Designing a minibinder for 7,8-dihydroneopterin aldolase

The target is 7,8-dihydroneopterin aldolase from Actinomycetota.

Target sequence: MTDSITLTGLRVNAHHGVYDFEKENGQDFVIDVTVWLDLLQAAASDDVTQTIHYGTLAEEVAAAAAHNPVDLIETVAERIAKVVLAHPPALRVQVTVHKPQAPISVPFTDVAVQITRSRP

Starting minibinder: GGLSPEEERREAERRRALRRAYRELYRLYRENRRYVNQEDRAEFFRMMIKLDDGIKEGVSEEEFEELVREAKEFAEEFERKMEARRRAQ

The two are predicted to dock like this:
């Protein structure tokens, strides 16, 4: 399956992290999502019910990323993957959670966690 | 056992001072974030982690004095650097 819907650069402010200053102040995280599904039926029928509405998907991903603070962005990525795969047409999802403002004591541009999950 | 009332008061005062330094430093960073490069950010978080460790683990009176001095000097240098960059616009 090569058909997909992508959401790139979804920015949320959230309070994930192990340090107290992260929990108190929050920071921006950037989310990328690729979900694989069969798009042939939606395209053939011009019918939104045969696909995943990417506006709804974006809202759900943003909410999953922004709420209920956790220590690890691995946990955030897993939570987002579950939300995406709850859509019946979704077959597989790749989630990337970027933490460009991570409190690291060496210079860097970005750090991210990326996971891939398939429907069982 | 445990600390005397006076020692407890001094420890509480040290923790409050570290929290004040911690929060003031973070506020300064947030206000100047657009002027902060990657090296500045690394130095900033190095100082923040030291403060966080001191708050969580506790510090001796000598360690406290050194940490507060270091944080103050860092904040002053950081602010001067950011002001210079802002004025250079």
């Amino acid at each position: 399956m090569t058909d997909s819907i992508t959401l790139t650069g979804l920015r949320v402010n959230a309070h994930h992290g192990v340090y107290d200053f992260e929990k108190e102040n929050g920071q921006d995280f950037v989310i990328d999502v690729t979900v694989w599904l069969d798009l042939l039926q939606a395209a053939a029928s011009d019918d939104v019910t045969q696909t995943i509405h990417y506006g709804t998907l974006a809202e759900e991903v943003a909410a999953a990323a922004a709420h209920n603070p956790v220590d690890l962005i691995e946990t955030v990525a897993e939570r987002i993957a579950k939300v995406v795969l709850a859509h019946p047409p979704a077959l597989r999802v790749q989630v990337t959670v970027h933490k460009p403002q991570a409190p690291i004591s060496v210079p860097f541009t970005d750090v991210a966690v990326q996971i891939t999950r398939s429907r069982p | 056992g445990g600390l005397s009332p006076e020692e407890e008061r001094r420890e509480a005062e040290r923790r409050r001072a570290l929290r004040r330094a911690y929060r003031e430093l973070y506020r300064l960073y947030r206000e100047n974030r657009r002027y902060v490069n990657q090296e500045d950010r690394a130095e900033f978080f190095r100082m923040m982690i030291k403060l966080d460790d001191g708050i969580k683990e506790g510090v001796s009176e000598e360690e406290f004095e050194e940490l507060v001095r270091e944080a103050k000097e860092f904040a002053e240098e950081f602010e001067r650097k950011m002001e210079a960059r802002r004025r250079a616009q």

Every structure and every effect on binding described here is a computed prediction, and none has been measured.

Step 1. What happens if the binder takes Arg30 to Tyr in helix 1, with Arg41 to Lys, Phe45 to Met and Met48 to Gln in helix 2?

Result: Predicted affinity decreases sharply, and the binder has no reliable placement. In the starting design, Arg30 hydrogen-bonds to target Asn25 and Arg41 to the backbone of target Phe108. Phe45 and Met48 rest against target Phe21, with Phe45 also reaching Pro103. Thinning this hydrophobic cover is one plausible cost.

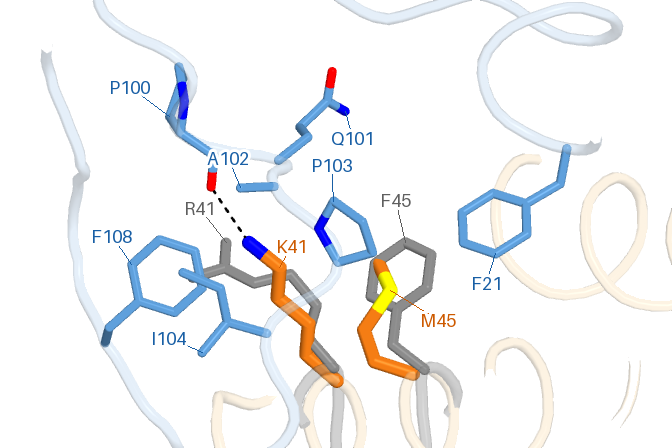
Phe45 to Met and Arg41 to Lys near target Phe21, Pro103 and Phe108, with old side chains gray, new ones orange and target residues blue. These views use one predicted model apiece and draw its polar contacts as dashes; a bond that most other predictions lack is treated as absent in the text.

Step 2. How do Ala42 to Arg and Arg46 to Gln, both in helix 2, fare?

Result: There is a large decrease in predicted affinity, with no dependable model of the complex. Ala42 fits against target Ser105, Val106 and Pro107, where a long arginine may not have room. The Arg46 hydrogen bond to the backbone of target Ser105 is also at stake.

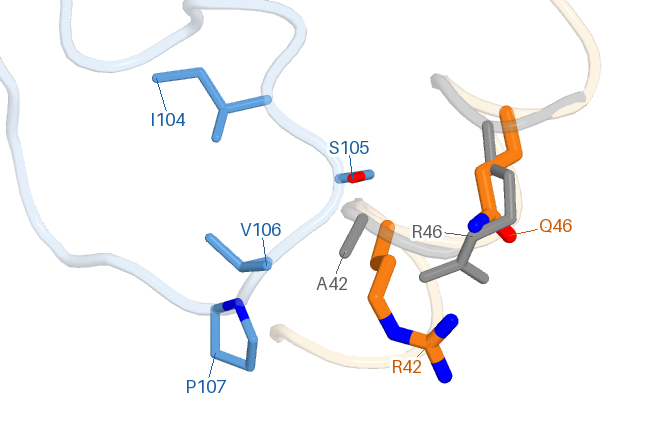
Ala42 to Arg and Arg46 to Gln beside target Ser105, Val106 and Pro107.

Step 3. What about Tyr26 to Phe in helix 1 and Gln38 to Leu in helix 2?

Result: Predicted affinity increases, and this design becomes the current lead. Phe26 lies against target Phe21 and Asn25 as the tyrosine did, while Leu38, like the glutamine, only grazes target Pro107, Phe108 and Thr109. Less polar side chains may suit these partly hydrophobic surfaces, but the unchanged contacts do not explain the gain.

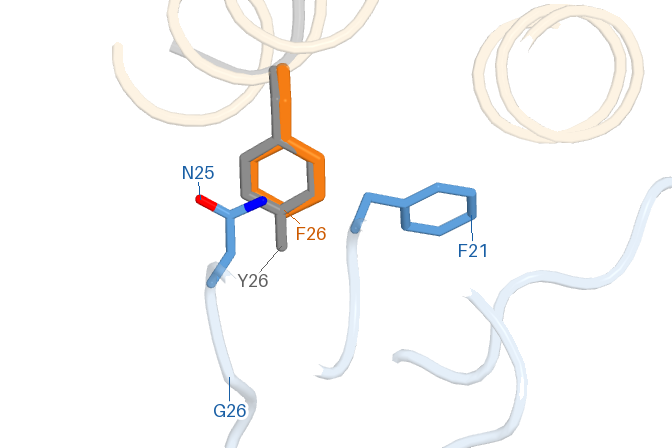
Tyr26 to Phe near target Phe21 and Asn25.

Step 4. What comes of Leu38 to Val, Arg41 to Leu, Met48 to Trp and Asp52 to Met, all along helix 2?

Result: Predicted affinity decreases steeply, and the docking becomes uncertain. In the current lead, Arg41 hydrogen-bonds to the backbone of target Pro100 and Phe108, and Asp52 to that of target Asp20. Leucine and methionine side chains cannot supply such bonds, and tryptophan may be too bulky for Met48's place against target Phe21.

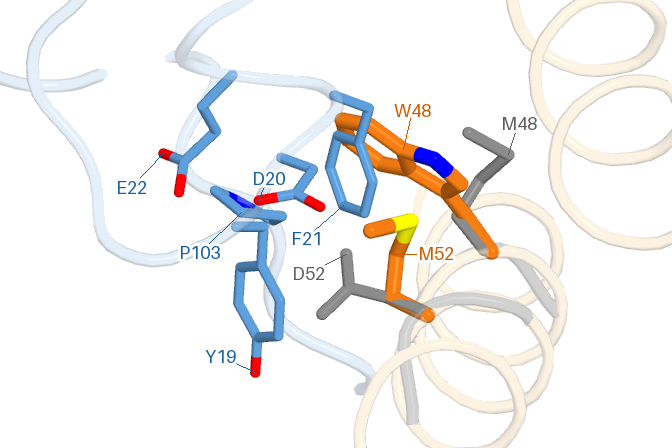
Asp52 to Met and Met48 to Trp, laid onto the earlier design's pose near target Tyr19, Asp20 and Phe21.

Step 5. Where do Arg46 to Asp, Gly54 to Ala, Ile55 to Lys and Lys56 to Arg in helix 2 take the design?

Result: The set increases predicted affinity and is carried forward. Lys55 forms a salt bridge with target Asp20, where isoleucine had no lasting contact. Arg56 gives up the bridge that Lys56 made and only brushes target Tyr19 and Asp20. Asp46 hydrogen-bonds to target Ser105, whose backbone the arginine had bonded. Ala54 stays clear of the target, though alanine generally steadies a helix better than glycine. Binder Phe26 loses touch with target Phe21, and no single replacement can claim the net gain.

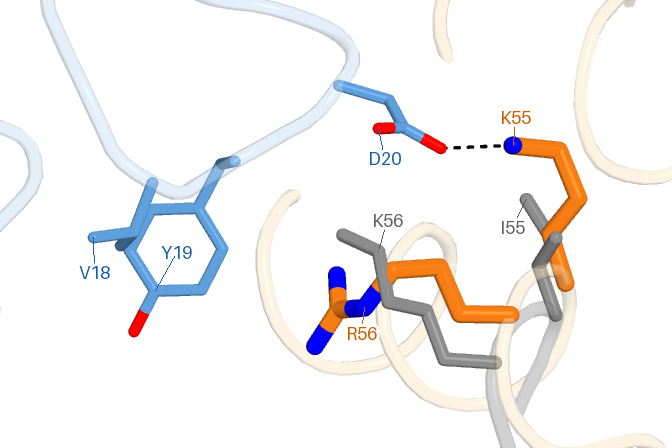
Lys56 to Arg and Ile55 to Lys beside target Tyr19 and Asp20.

Step 6. What follows from Arg19 to Leu, Arg23 to Ala and Phe26 to His in helix 1, plus Ile49 to Glu in helix 2?

Result: A large decrease in predicted affinity follows, and the model cannot settle on a binding position. Arg19 and Arg23 both form salt bridges with target Glu24, which leucine and alanine cannot do. Phe26's contact with target Asn25 is put at risk, and glutamate brings a probably unwelcome charge to where Ile49 meets target Tyr19 and Phe21.

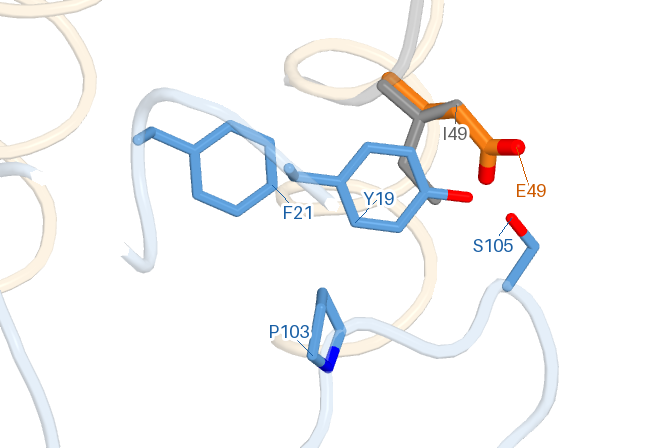
Ile49 to Glu, laid onto the earlier design's pose near target Tyr19, Phe21 and Pro103.

Step 7. What is the effect of Tyr29 to Phe in helix 1 with Phe45 to Met in helix 2?

Result: Predicted affinity decreases markedly. Without its hydroxyl, residue 29 loses the hydrogen bond to target Gln101. Met45 still meets target Pro103 but no longer Phe21, and binder Arg41 stops leaning on target Phe108. Both the hydroxyl and the ring at 45 may matter.

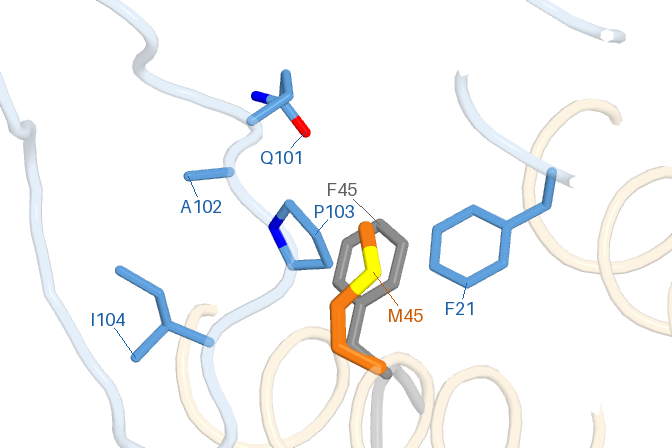
Phe45 to Met near target Phe21 and Pro103.

Step 8. How does the binder respond to Phe26 to Leu and Tyr29 to Leu in helix 1, with Asp46 to His and Ile49 to Ala in helix 2?

Result: Its predicted affinity decreases greatly, and no trustworthy arrangement emerges. Leucine cannot reproduce Tyr29's bond to target Gln101, and alanine probably leaves a gap where Ile49 covered target Tyr19 and Phe21. The contacts of Phe26 with target Asn25 and Asp46 with target Ser105 may suffer too.

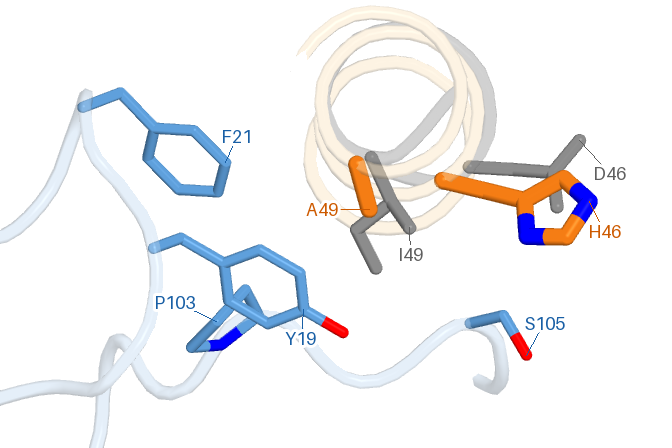
Ile49 to Ala and Asp46 to His near target Tyr19, Phe21 and Ser105.

Step 9. What do the binder replacements Glu24 to Ala in helix 1, Lys50 to Ala in helix 2 and Lys72 to Arg in helix 3 do?

Result: Predicted affinity increases, giving a new current lead. None of these positions holds a steady contact with the target before or after, so the contacts offer no explanation. Alanine's preference for helices could be helping the binder hold its shape.

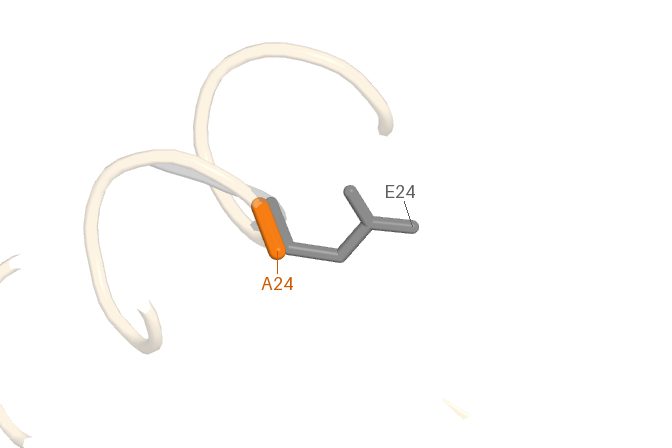
Binder Glu24 to Ala, with no target residue close enough to be drawn.

Step 10. What if helix 2 takes Leu38 to Arg and Ile49 to Leu?

Result: The pair sharply decreases predicted affinity and leaves the binder's position in doubt. In the current lead, Leu38 rests against target Phe108, a hydrophobic contact that arginine may suit poorly. Leucine at 49 is as nonpolar as isoleucine but branches differently, which could alter the fit against target Tyr19 and Phe21.

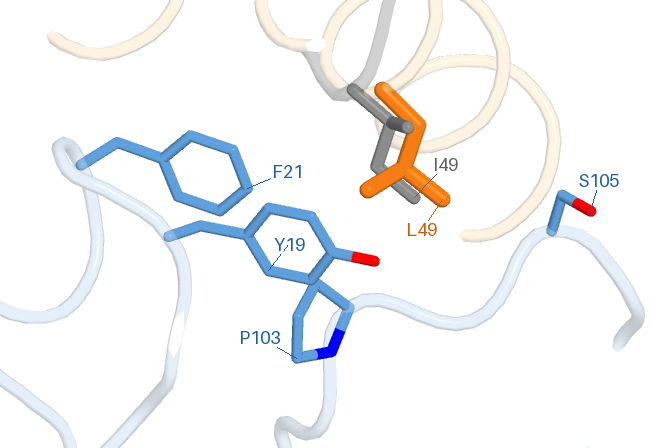
Ile49 to Leu near target Tyr19 and Phe21.

Step 11. How do Arg19 to Phe in helix 1, and Leu38 to Pro and Asp53 to Glu in helix 2, play out?

Result: Predicted affinity decreases by a wide margin. Phe19 only skims target Glu24, so the salt bridge is gone. Residue 38 shifts from target Phe108 to Pro107, and residue 53 loses its faint touch on target Tyr19. Binder Phe26 regains target Phe21, but Tyr22 no longer leans on target Glu24, Asp52 no longer rests against target Asp20, and Arg41 loses its bond to target Pro100.

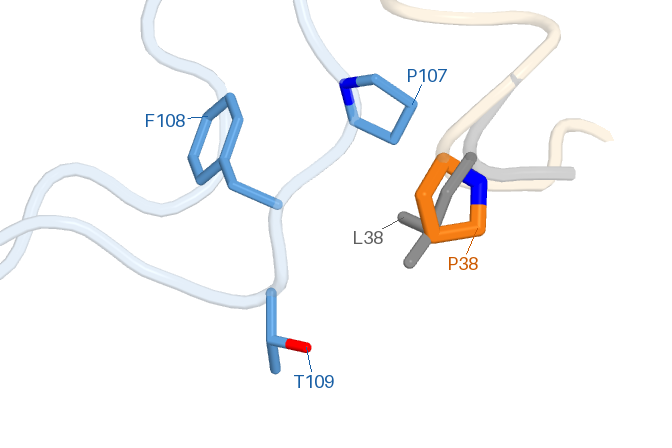
Leu38 to Pro beside target Pro107, Phe108 and Thr109.

Step 12. What happens with Arg19 to Gln and Tyr29 to Leu in helix 1, alongside Glu39 to Asp and Arg41 to Ile in helix 2?

Result: Predicted affinity decreases heavily, with no clear binding mode. Glu39 hardly reaches target Pro107, so the likelier costs are the polar links of the others: Arg19 to target Glu24, Tyr29 to target Gln101, and Arg41 to the backbone of target Pro100 and Phe108.

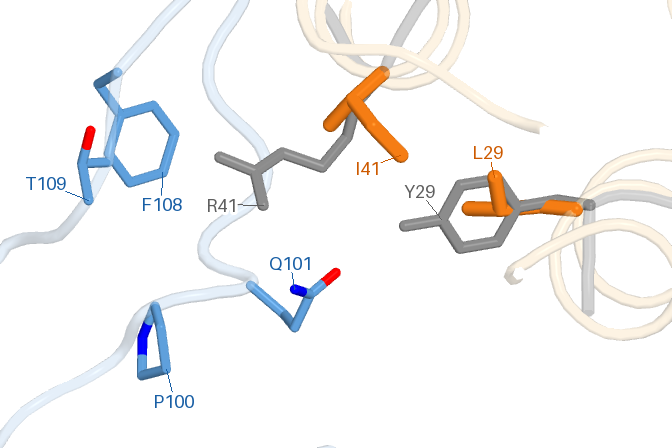
Arg41 to Ile and Tyr29 to Leu, laid onto the earlier design's pose near target Pro100, Gln101 and Phe108.

Step 13. And Arg19 to Gln paired with Tyr29 to Arg in helix 1?

Result: The decrease in predicted affinity is large, and the complex cannot be modelled with confidence. Neutral glutamine cannot form a salt bridge with target Glu24. Arginine can donate hydrogen bonds, but may not present one to target Gln101 as the more rigid tyrosine does.

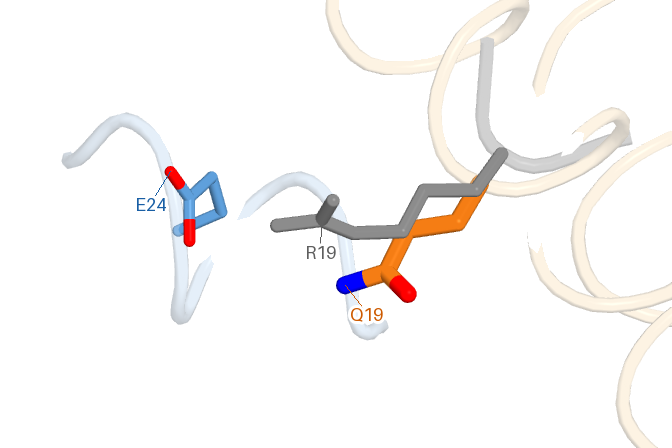
Arg19 to Gln beside target Glu24.

Step 14. What do Arg30 to Thr in helix 1, and Leu38 to Val, Asp52 to Ser and Asp53 to Val in helix 2, bring?

Result: They decrease predicted affinity steeply, and the binder finds no convincing seat. Arg30 has no stable target contact in the current lead, and Asp53 only grazes target Tyr19. Shorter side chains could, however, weaken Leu38's contact with target Phe108 and Asp52's with target Tyr19, Asp20 and Phe21. Serine removes the like charge near Asp20, but any relief is not evident.

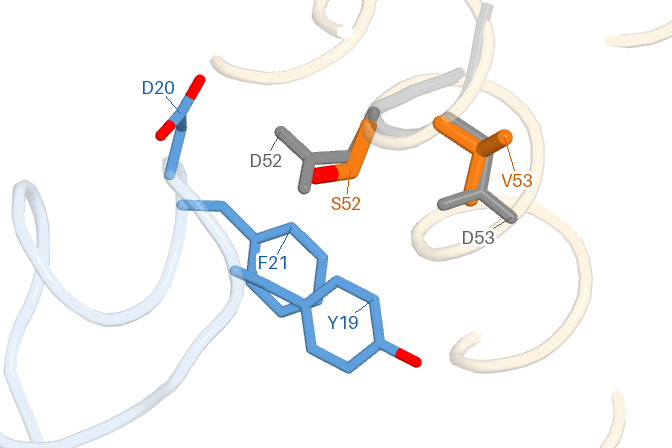
Asp52 to Ser and Asp53 to Val, laid onto the earlier design's pose near target Tyr19, Asp20 and Phe21.

Step 15. How about Leu38 to Phe and Asp46 to Val in helix 2?

Result: Predicted affinity decreases substantially. Phe38 lies against target Pro107 and Thr109 instead of Phe108. Val46 still touches target Ser105 but cannot hydrogen-bond to it. Binder Ile49 also parts from target Phe21, and Arg56 from target Asp20, suggesting that the helix sits differently.

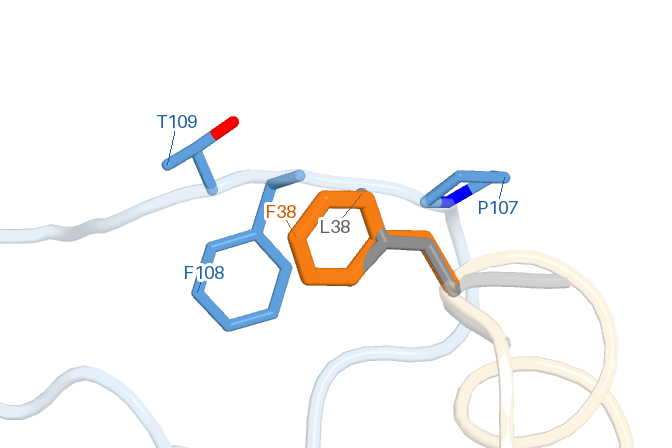
Leu38 to Phe beside target Pro107, Phe108 and Thr109.

Step 16. What results from Arg19 to Ser in helix 1 and Phe45 to Ala in helix 2?

Result: Predicted affinity shows a large decrease. Ser19 loses hold of target Glu24, and Ala45 keeps target Pro103 but not Phe21. Binder Ile49 now reaches Pro103, perhaps filling vacated space. Meanwhile Tyr29 loses its bond to target Gln101, Arg41 its close fit against target Phe108, and Arg56 its contact with target Asp20.

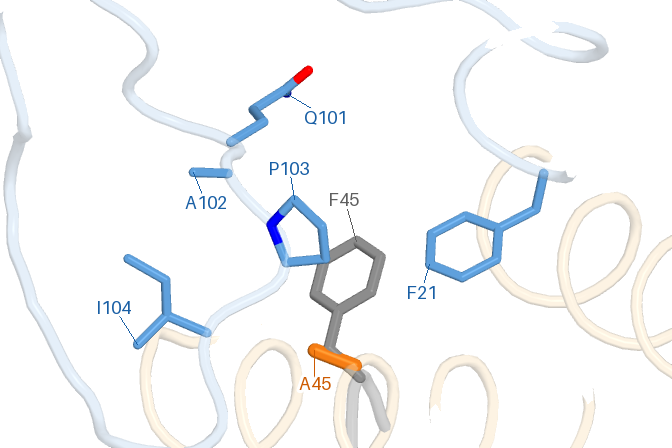
Phe45 to Ala near target Phe21 and Pro103.

Step 17. What is the outcome of Leu38 to Pro, Arg41 to Lys and Phe45 to Tyr in helix 2?

Result: Predicted affinity decreases strongly. Tyr45 keeps the ring's contacts with target Phe21 and Pro103 and adds a hydrogen bond to the backbone of target Gln101. But Lys41 bonds to the backbone of target Pro100 without that of Phe108, Pro38 only brushes target Pro107 and Phe108, and binder Asp46 loses its bond to target Ser105. These losses may mask any benefit from tyrosine.

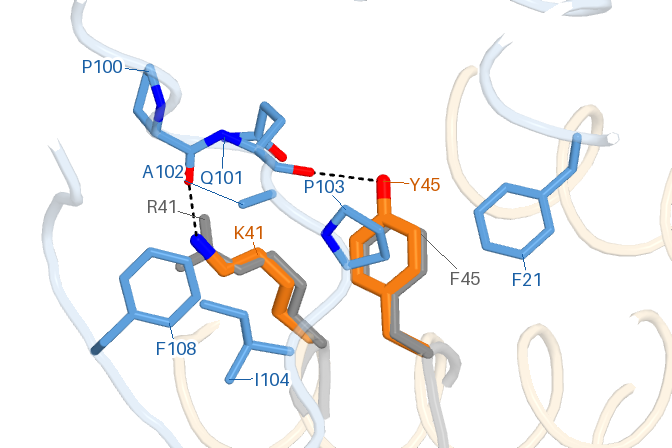
Phe45 to Tyr and Arg41 to Lys near target Phe21, Gln101, Pro103 and Phe108.

The best design overall comes from step 9 and carries the replacements of steps 3, 5 and 9. Its predicted affinity is far above that of the start, and its interface is modelled with confidence.

Final minibinder: GGLSPEEERREAERRRALRRAYRALFRLYRENRRYVNLEDRAEFFDMMIALDDAKREGVSEEEFEELVREAREFAEEFERKMEARRRAQ

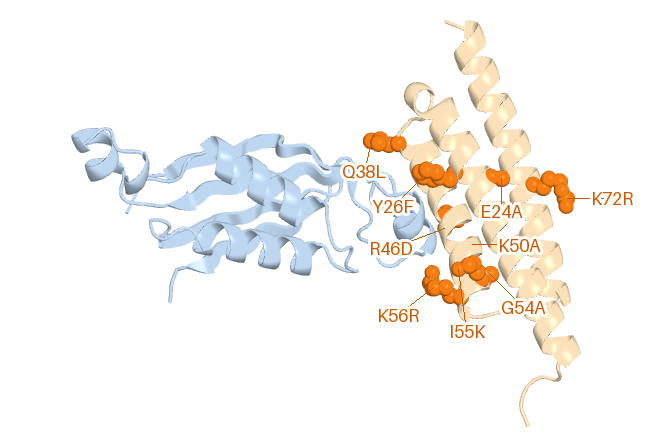
The whole final complex, with the target pale blue, the binder pale orange and side chains that differ from the start as orange spheres.

Since every step changes several residues, what this target wants has to be inferred from patterns. The predictions favor a hydrophobic center around target Phe21, formed by binder Tyr22, Phe45, Met48 and Ile49, with Phe45 extending to target Pro103 and Ile49 to target Tyr19. Along the target loop, they favor a small Ala42 against Ser105 to Pro107, and Leu38 against Phe108. Binder Phe26 covers target Asn25.

Around this center, they favor well-placed polar groups. Binder Arg19 pairs with target Glu24, which Tyr22 also hydrogen-bonds, and Lys55 pairs with target Asp20, with Arg56 alongside. Tyr29 bonds to target Gln101, Asp46 to target Ser105, and Arg41 to the backbone of target Pro100 and Phe108. Asp52 bonds to the backbone of target Asp20 despite their like charges.

The predictions argue against designs that remove the charge at 19, the hydroxyl at 29 or the ring at 45, enlarge 42, or put a charge at 49. Even conservative replacements such as Arg41 to Lys and Ile49 to Leu appear only in designs with much lower predicted affinity.